An aspartate on one of the target's strands sits between the hydrophobic side chains of a valine and a tyrosine, and the starting nanobody gathers several polar groups around it. The target is immunity protein 10 of a polymorphic toxin system from Gallaecimonas pentaromativorans, possibly just one domain of it.

Target sequence: MVGIKDFKIEKKADAGRVRVECSYTSEMLGQKIKHQITVSEVMFNKGFSLIGDMLDKHTGAFDFIEDGVEFLVDYGGPDYQPVVNILVVKGEEVASLAIPEDECRAFLATLNL

Starting nanobody (VHH): QVQLQESGGGLVQAGGSLRLSCAASERESRIRSVGWFRQAPGREREFLAQIWVIVDVAYYAESVKDRTTISRDNAKNTVYLEMNNLNADDTGIYFCAARLRGDDEEGVAERYWGQGTQVTVSS

The two are predicted to dock like this:
């Protein structure tokens, strides 16, 4: 994600689930962009722990399913795409995040996983 | 193991458009994502776009998103890249790459690359 500023990622409680919200300003467009996902606590803890492992190994993509919800992650690595892409799929509903690698590492450091 | 074949490259005039195809082997049903990359001589491989084939969700490099579209055709097991308003800086070898759903470990997926197709933009 080149040409962005003011990237912000927050974890929030949402009726017994976890919502992760991202926002940033695109420098080219001058527009604020917002994305979010909402998942169970189990999926959040497992998914972000696996993201941490993936970043430590500088490789990866993974997916798993929990209670009919699929959590998918792709990371291009520092050479191609230093962005962690997350999809959450339940039936026809899809939510996604794109998190710059350095912001993702900082976010993970705030968590007790 | 997935086999990928790019096609649709060649000579294009500046201001023109390209439409590349990435065909995956018919037997591979575990493809989770397909991305497009390019490489000019002496430069590093550059990410362009990726589509999550399960849900048809696309992601684009910021530098090209205003003139690029990635799409797929489920029936043909084929992913397409369209790029408009080409210029000389778009000259290079264009690669598609796929990742598969992991099935027996922690879901770690490697990227499998096609052979590439040359695109040359003349002025």

All structures and effects of mutations described here are inferred by computer prediction, not measured. Residues are numbered sequentially along each chain, not by an antibody scheme.

That aspartate is the target's Asp74, initially met by the binder's Arg32, Ser33, Gln50 and Arg99. The binder's CDR2 lies against strand residues including the target's Leu72, Asn85 and Leu87, while its framework surrounds the target's Tyr80. Every mutation is in the binder, and each design is built from and compared with the incumbent, the best design so far.

Q: What does R101L, in CDR3, do to the starting design?

A: It is expected to hurt badly. Arg101 forms salt bridges with the target's Asp63 and Glu70, and leucine has no charge to offer these acids. The variant cannot be placed with confidence, so lost charge pairing is only the likely cause.

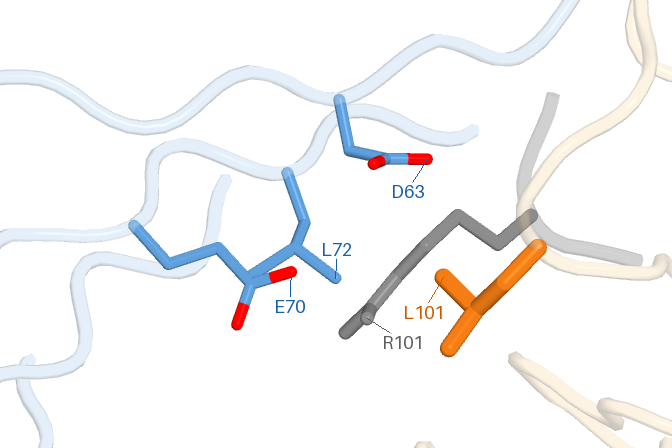
R101L, laid onto the earlier pose near the target's Asp63, Glu70 and Leu72, with the old side chain gray, the new one orange and target residues blue. The close-ups each come from a single predicted structure, whose polar contacts are dashed; only those that persist from model to model count as bonds in the text.

Q: How does R99Q, also in CDR3, fare?

A: This design is predicted to bind worse. Arg99 pairs with the target's Asp74, hydrogen-bonds to the backbone of Gly60 and Tyr75, and rests against Ala61. Glutamine can donate hydrogen bonds but is shorter and neutral, so it probably cannot do all these jobs. No reliable pose emerges.

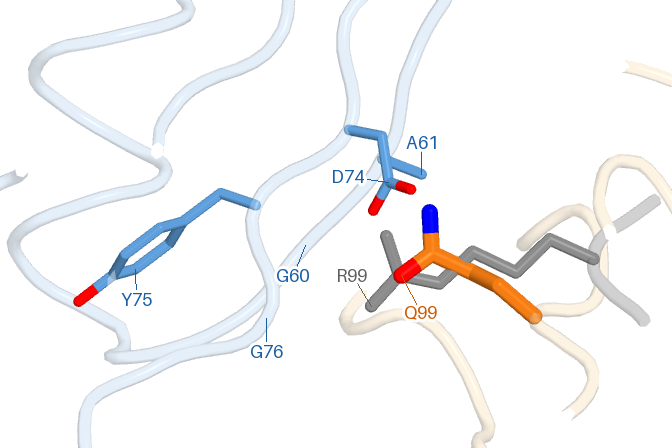
R99Q beside the target's Gly60, Ala61, Asp74 and Tyr75.

Q: What about an aromatic residue there, R99Y?

A: It is far inferior by the score, and its placement is uncertain. Tyrosine gives up the salt bridge to the target's Asp74, and its rigid ring is presumably a poor substitute for a flexible chain that reaches backbone carbonyls.

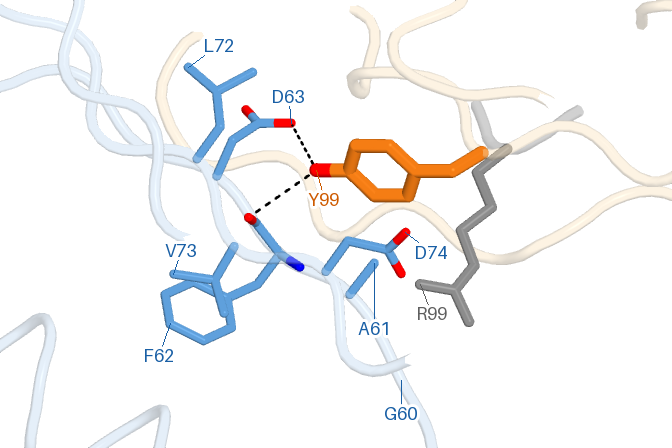
R99Y with the target's Gly60, Ala61, Asp63 and Asp74.

Q: What happens when S33V in CDR1, Y59A in CDR2 and R111K in CDR3 come together?

A: The combination is predicted to be very harmful. Valine removes the hydroxyl with which Ser33 bonds to the target's Asp74. Tyr59 only grazes the target's Gln81, Asn85 and Ala98, as Arg111 does Gly76 and Tyr80. The lost hydrogen bond is a plausible culprit, but with no dependable pose and no separate tests, blame cannot be assigned.

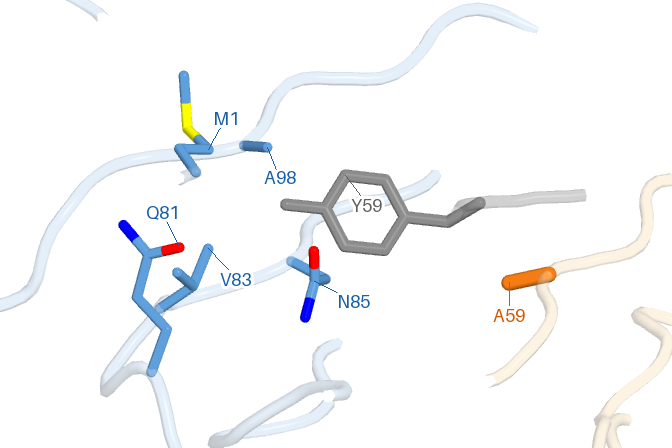
Y59A near the target's Gln81, Val83, Asn85 and Ala98.

Q: How does the set of R32L in CDR1 with D103E and A109G in CDR3 compare?

A: It is superior by the score and becomes the incumbent. Arg32 had salt bridges to the target's Asp63 and Asp74 and hydrogen bonds to the backbone of Phe62 and Val73; Leu32 simply leans on Ala61. Gly109 gives up alanine's packing and backbone hydrogen bond with that same target residue. Position 103 has no steady contact before or after, and the binder's Arg101 loses its link to Glu70. These mostly lost contacts do not explain the gain, and no mutation can be credited alone.

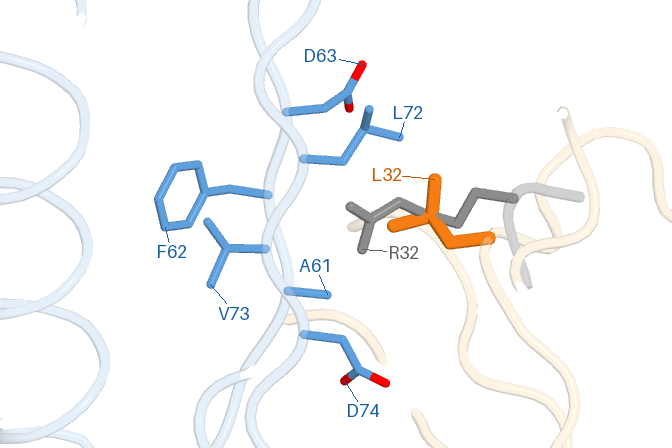
R32L among the target's Ala61, Phe62, Asp63, Val73 and Asp74.

Q: With those mutations carried forward, what is the effect of R101F?

A: Much worse binding is predicted, without a trustworthy pose. In this incumbent Arg101 still pairs with the target's Asp63. Phenylalanine, like leucine, offers a hydrophobic surface to an acidic patch that appears to need a positive charge.

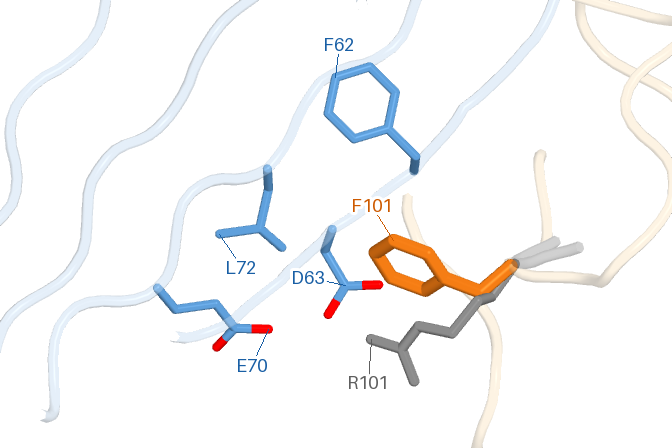
R101F, laid onto the earlier pose, near the target's Phe62, Asp63, Glu70 and Leu72.

Q: What comes of combining Y59F, R99L and, in CDR3, V108I?

A: Together they are expected to hurt greatly. Tyr59, now against the target's Asn85 and Ala98, loses its hydroxyl, and Val108, which brushes Lys57, grows slightly. Leucine cannot reproduce Arg99's bonds to the target's Thr59, Asp74 and Tyr75. Earlier results make R99L the main suspect, though it is not isolated and the pose is unresolved.

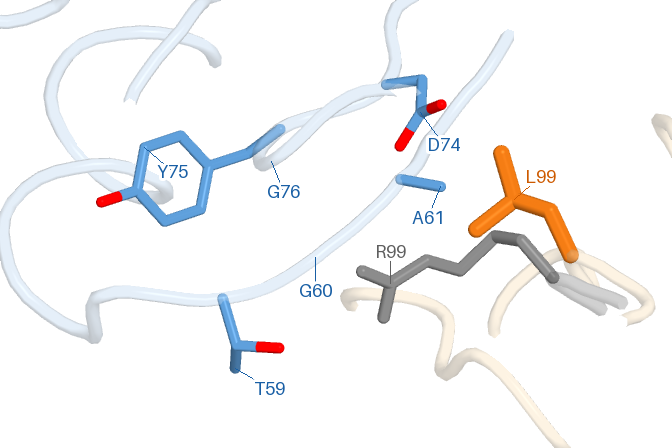
R99L beside the target's Thr59, Ala61, Asp74 and Tyr75.

Q: How does the incumbent respond to W52F and Y59K in CDR2, plus G109A?

A: The design is far inferior by the score and has no convincing placement. Trp52 spreads across the target's Leu72, Val73, Asp74, Asn85 and Leu87, an area the smaller phenylalanine may not cover. Lysine replaces the Tyr59 ring lying on Asn85 and Ala98, and alanine adds a methyl group near the target's Gly60 and Ala61. Any of these could contribute.

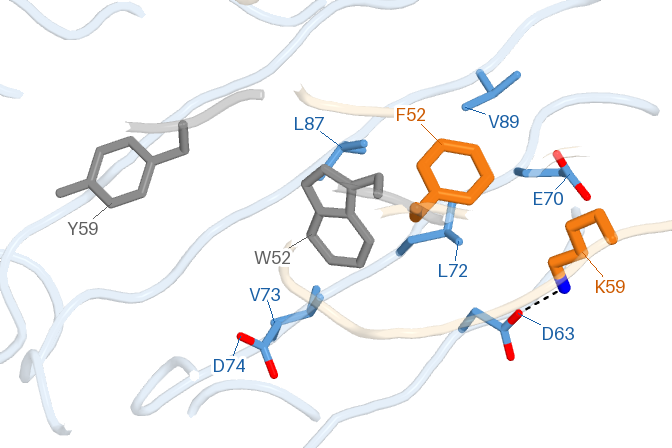
W52F and Y59K, with target residues including Leu72, Val73, Asp74 and Leu87.

Q: And G109A by itself?

A: It too is predicted to be very harmful, so it could account for the previous result without the CDR2 mutations. Gly109 makes only glancing contact with the target's Gly60 and Ala61, and the variant's pose is uncertain. Alanine was accommodated in the starting design, so the preference seems to depend on context: with Leu32 and Glu103 present, the loop may need glycine's backbone freedom.

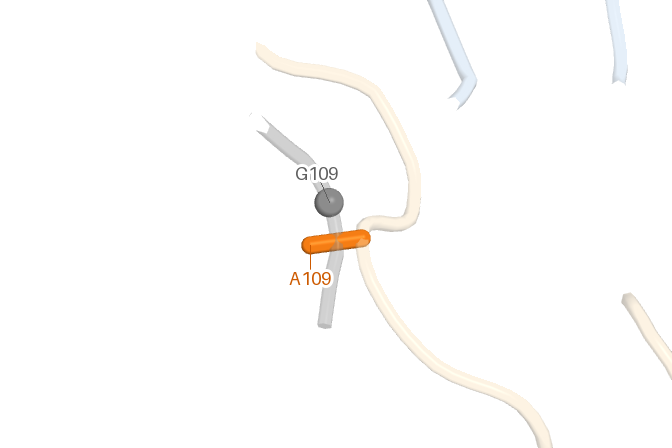
G109A, with no target residue close enough to be drawn.

Q: What follows from L32A?

A: The design is predicted to bind much worse. Leu32 rests on the target's Ala61, and alanine may be too short to fill that space or support the neighbouring loops. There is no reliable model to check this against.

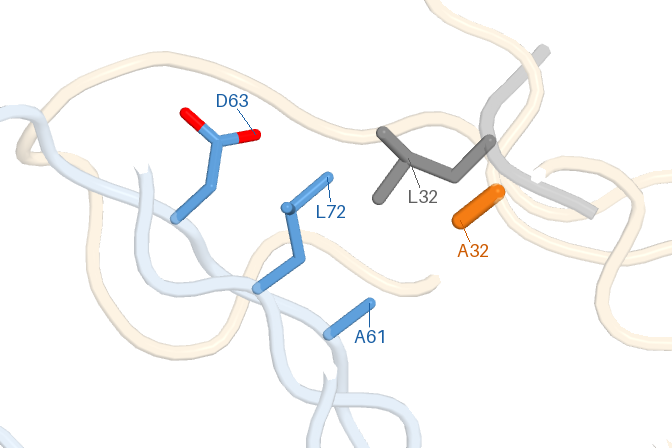
L32A near the target's Ala61, Asp63 and Leu72.

Q: What does V55F, in CDR2, do?

A: It is expected to hurt severely. Val55 touches the target's Val89, beside the hydrophobic Leu87 and Val94. Phenylalanine suits that chemistry but may be too bulky, and the variant does not settle into a credible pose.

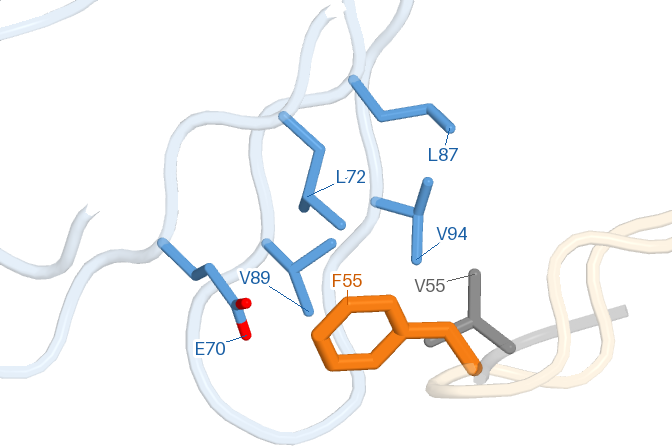
V55F with the target's Leu72, Leu87, Val89 and Val94.

Q: How does V55L compare with the incumbent?

A: Leucine is also far inferior by the score, again with uncertain placement. It adds only one carbon but moves the branch point away from the backbone. Both results suggest that valine's compact shape matters next to the target's Val89.

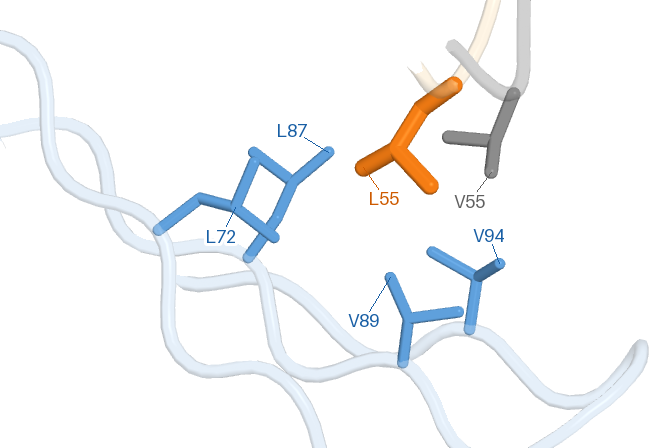
V55L with the target's Leu72, Leu87, Val89 and Val94.

Q: What is the effect of G107I, in CDR3?

A: It is predicted to be helpful, and this design takes over as incumbent. Gly107 scarcely reaches the target's Ala61, whereas isoleucine nestles against Asp53 and Met54 on a helix and Phe62 on a strand. Burying hydrophobic surface there probably anchors the loop. The binder's Arg101 also regains Glu70, while its Asp104 meets the target's Phe64 and its Glu105 meets Lys46.

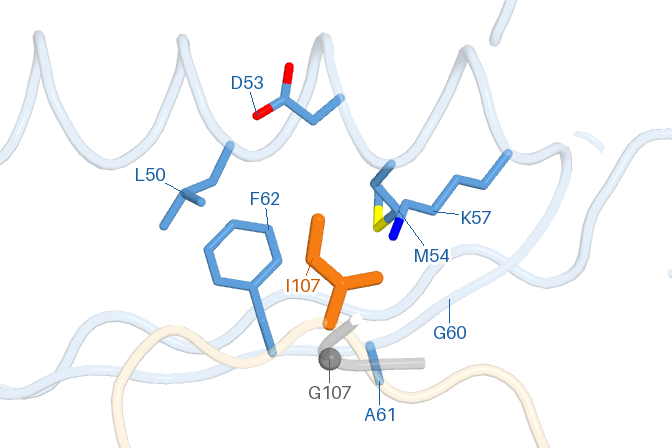
G107I among the target's Leu50, Asp53, Met54, Lys57 and Phe62.

Q: With Ile107 in place, how does R99V fare?

A: Predicted binding is much worse, and no firm pose is found. Arg99 engages the target's Thr59, Gly60, Ala61, Asp74 and Tyr75. Short, nonpolar valine can supply neither its side-chain hydrogen bonds nor its salt bridge, and the new anchor apparently does not compensate.

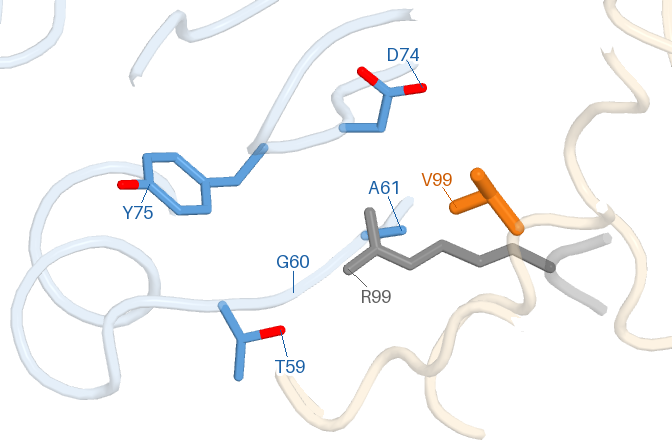
R99V beside the target's Thr59, Gly60, Ala61, Asp74 and Tyr75.

Q: What does R111Y, in CDR3, bring?

A: This design is predicted to bind better and is the new incumbent. Arg111 only skims the target's Asp74, Gly76 and Tyr80, but tyrosine lies against Gly76 and Tyr80. A flat ring plausibly suits the exposed backbone of a glycine and an aromatic neighbour. Elsewhere, the binder's Gln50 gains a hydrogen bond to Gln81, and its Val55 contacts Leu87 and Val94.

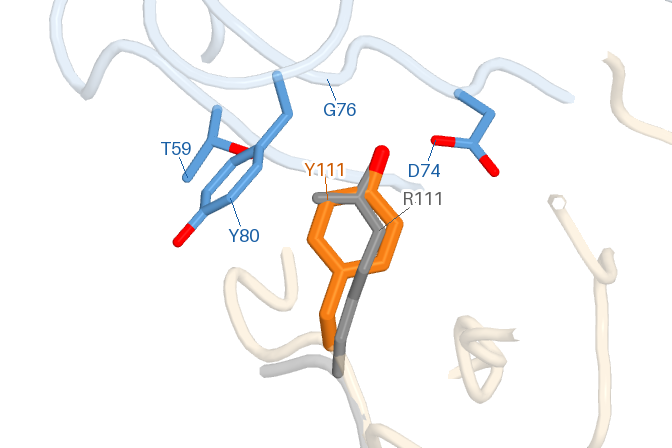
R111Y near the target's Thr59, Asp74, Gly76 and Tyr80.

Q: Building on Tyr111, what happens with S33N?

A: The mutation is expected to hurt considerably, although asparagine keeps serine's hydrogen bond to the target's Asp74. The losses lie nearby: the binder's Gln50 parts from Gln81, Trp52 from Asn85, and Val55 from Leu87, touching Val89 instead. The larger side chain may nudge CDR2 out of position.

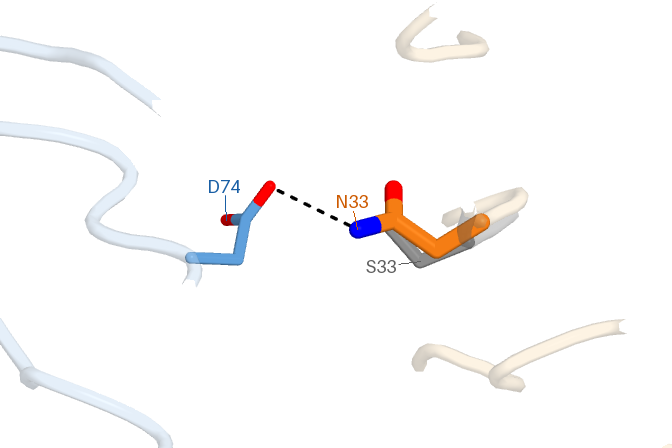
S33N next to the target's Asp74.

Q: How does R101L behave in the present incumbent?

A: Once more it is far inferior by the score, this time with a pose to inspect. Leucine touches the target's Ala61, Phe62 and Asp63 but forfeits the salt bridges to Asp63 and Glu70. The binder's Arg30 picks up Asp63, and other contacts appear, yet its Phe37, Gln50 and Val57 let go of Tyr80, Gln81 and Leu87, respectively. The new contacts seem a poor exchange for arginine's charge pairing.

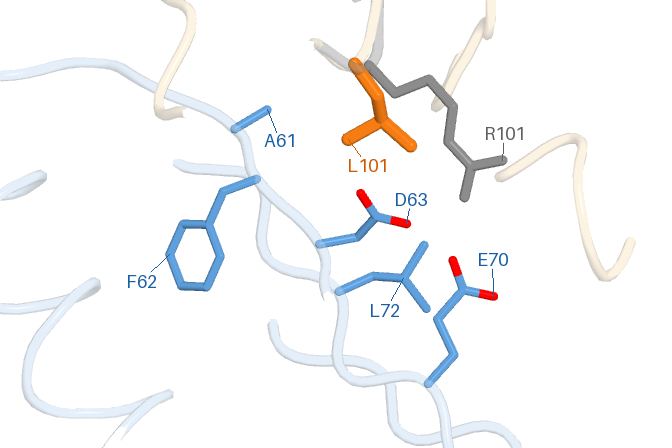
R101L among the target's Ala61, Phe62, Asp63 and Glu70.

Q: What about L32Y?

A: It is predicted to be very harmful. Leu32 now only brushes the target's Ala61, Leu72 and Val73, while tyrosine presses on Ala61, Asp63, Leu72 and Asp74 and hydrogen-bonds to the backbone of Phe62 and Val73. However, the binder's Gln50 loses Gln81, Trp52 loses Val73, and Tyr59 loses Val83. The ring may win its local contacts at the expense of the wider fit.

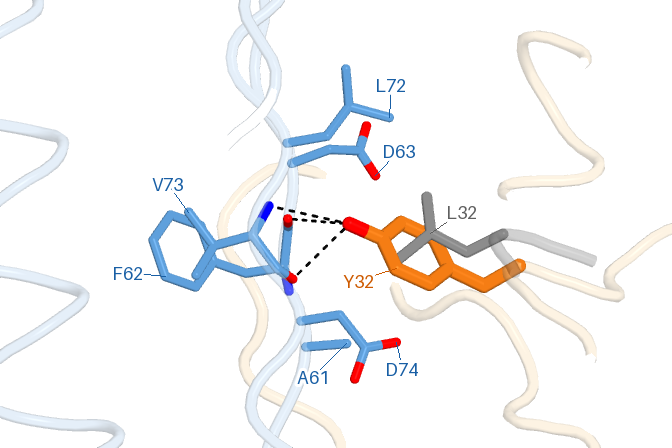
L32Y among the target's Ala61, Phe62, Asp63, Leu72, Val73 and Asp74.

Q: What is the result of R99A?

A: The design is predicted to bind worse. Alanine still touches the target's Asp74 but loses the salt bridge and the hydrogen bonds to Thr59 and Tyr75. The pose shifts: the binder's Gln50 switches from Gln81 to Asp74, Leu32 meets Phe62 and Asp63, and Val55 leaves Leu87 and Val94. This rearrangement may cushion the loss, but alanine, like every other replacement tried here, falls short of arginine.

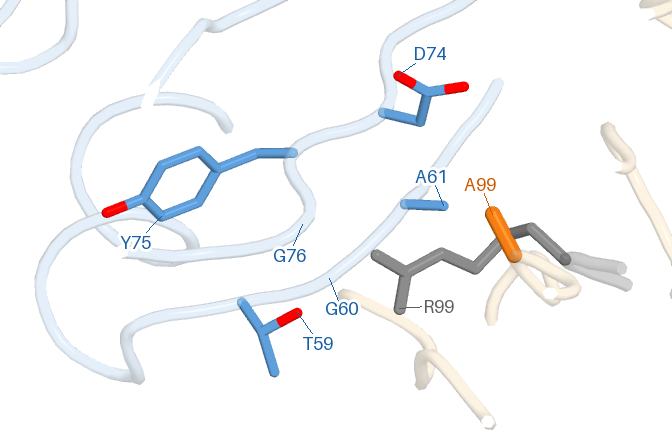
R99A beside the target's Thr59, Gly60, Ala61, Asp74 and Tyr75.

The best design overall is the incumbent carrying R32L, D103E, G107I, A109G and R111Y. It is far superior to the start by the score, and its predicted interface is confident.

Final sequence: QVQLQESGGGLVQAGGSLRLSCAASERESRILSVGWFRQAPGREREFLAQIWVIVDVAYYAESVKDRTTISRDNAKNTVYLEMNNLNADDTGIYFCAARLRGEDEEIVGEYYWGQGTQVTVSS

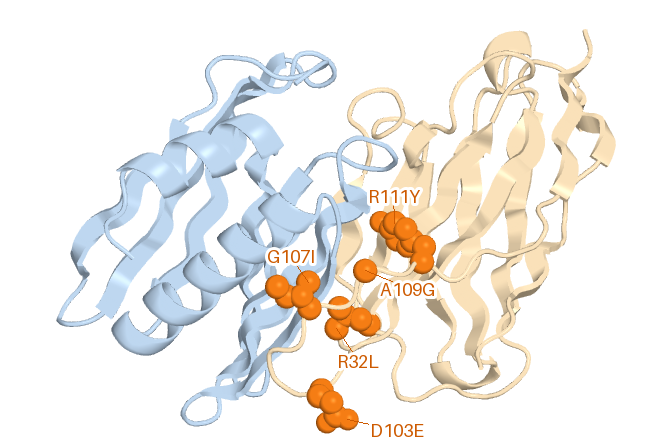
The final complex, with the target pale blue, the binder pale orange and the side chains that differ from the start as orange spheres.

The predictions favor a binder that meets this target's acids with well-placed arginines: Arg99 for Asp74 and the nearby backbone, and Arg101 for Asp63 and Glu70. A small hydrogen-bonding side chain, Ser33, also serves Asp74. Around these, they favor a branched hydrophobic residue at binder position 107, against the target's Met54 and Phe62, and an aromatic ring at 111, against Gly76 and Tyr80.

The modelled interface also rests on the binder's Trp52, Val55, Val57 and Tyr59 covering the target's strands around Leu87, on Phe37 and Trp113 flanking Tyr80, and on Glu105 pairing with Lys46. Of these, only Val55 is tested alone, and it is preferred to both larger replacements.

The predictions disfavor neutral residues at binder positions 99 and 101, extra bulk at 33 and 55, and, in the improved background, alanine for Gly109 or either alanine or tyrosine for Leu32. Added contacts look worthwhile where they leave the rest of the interface seated.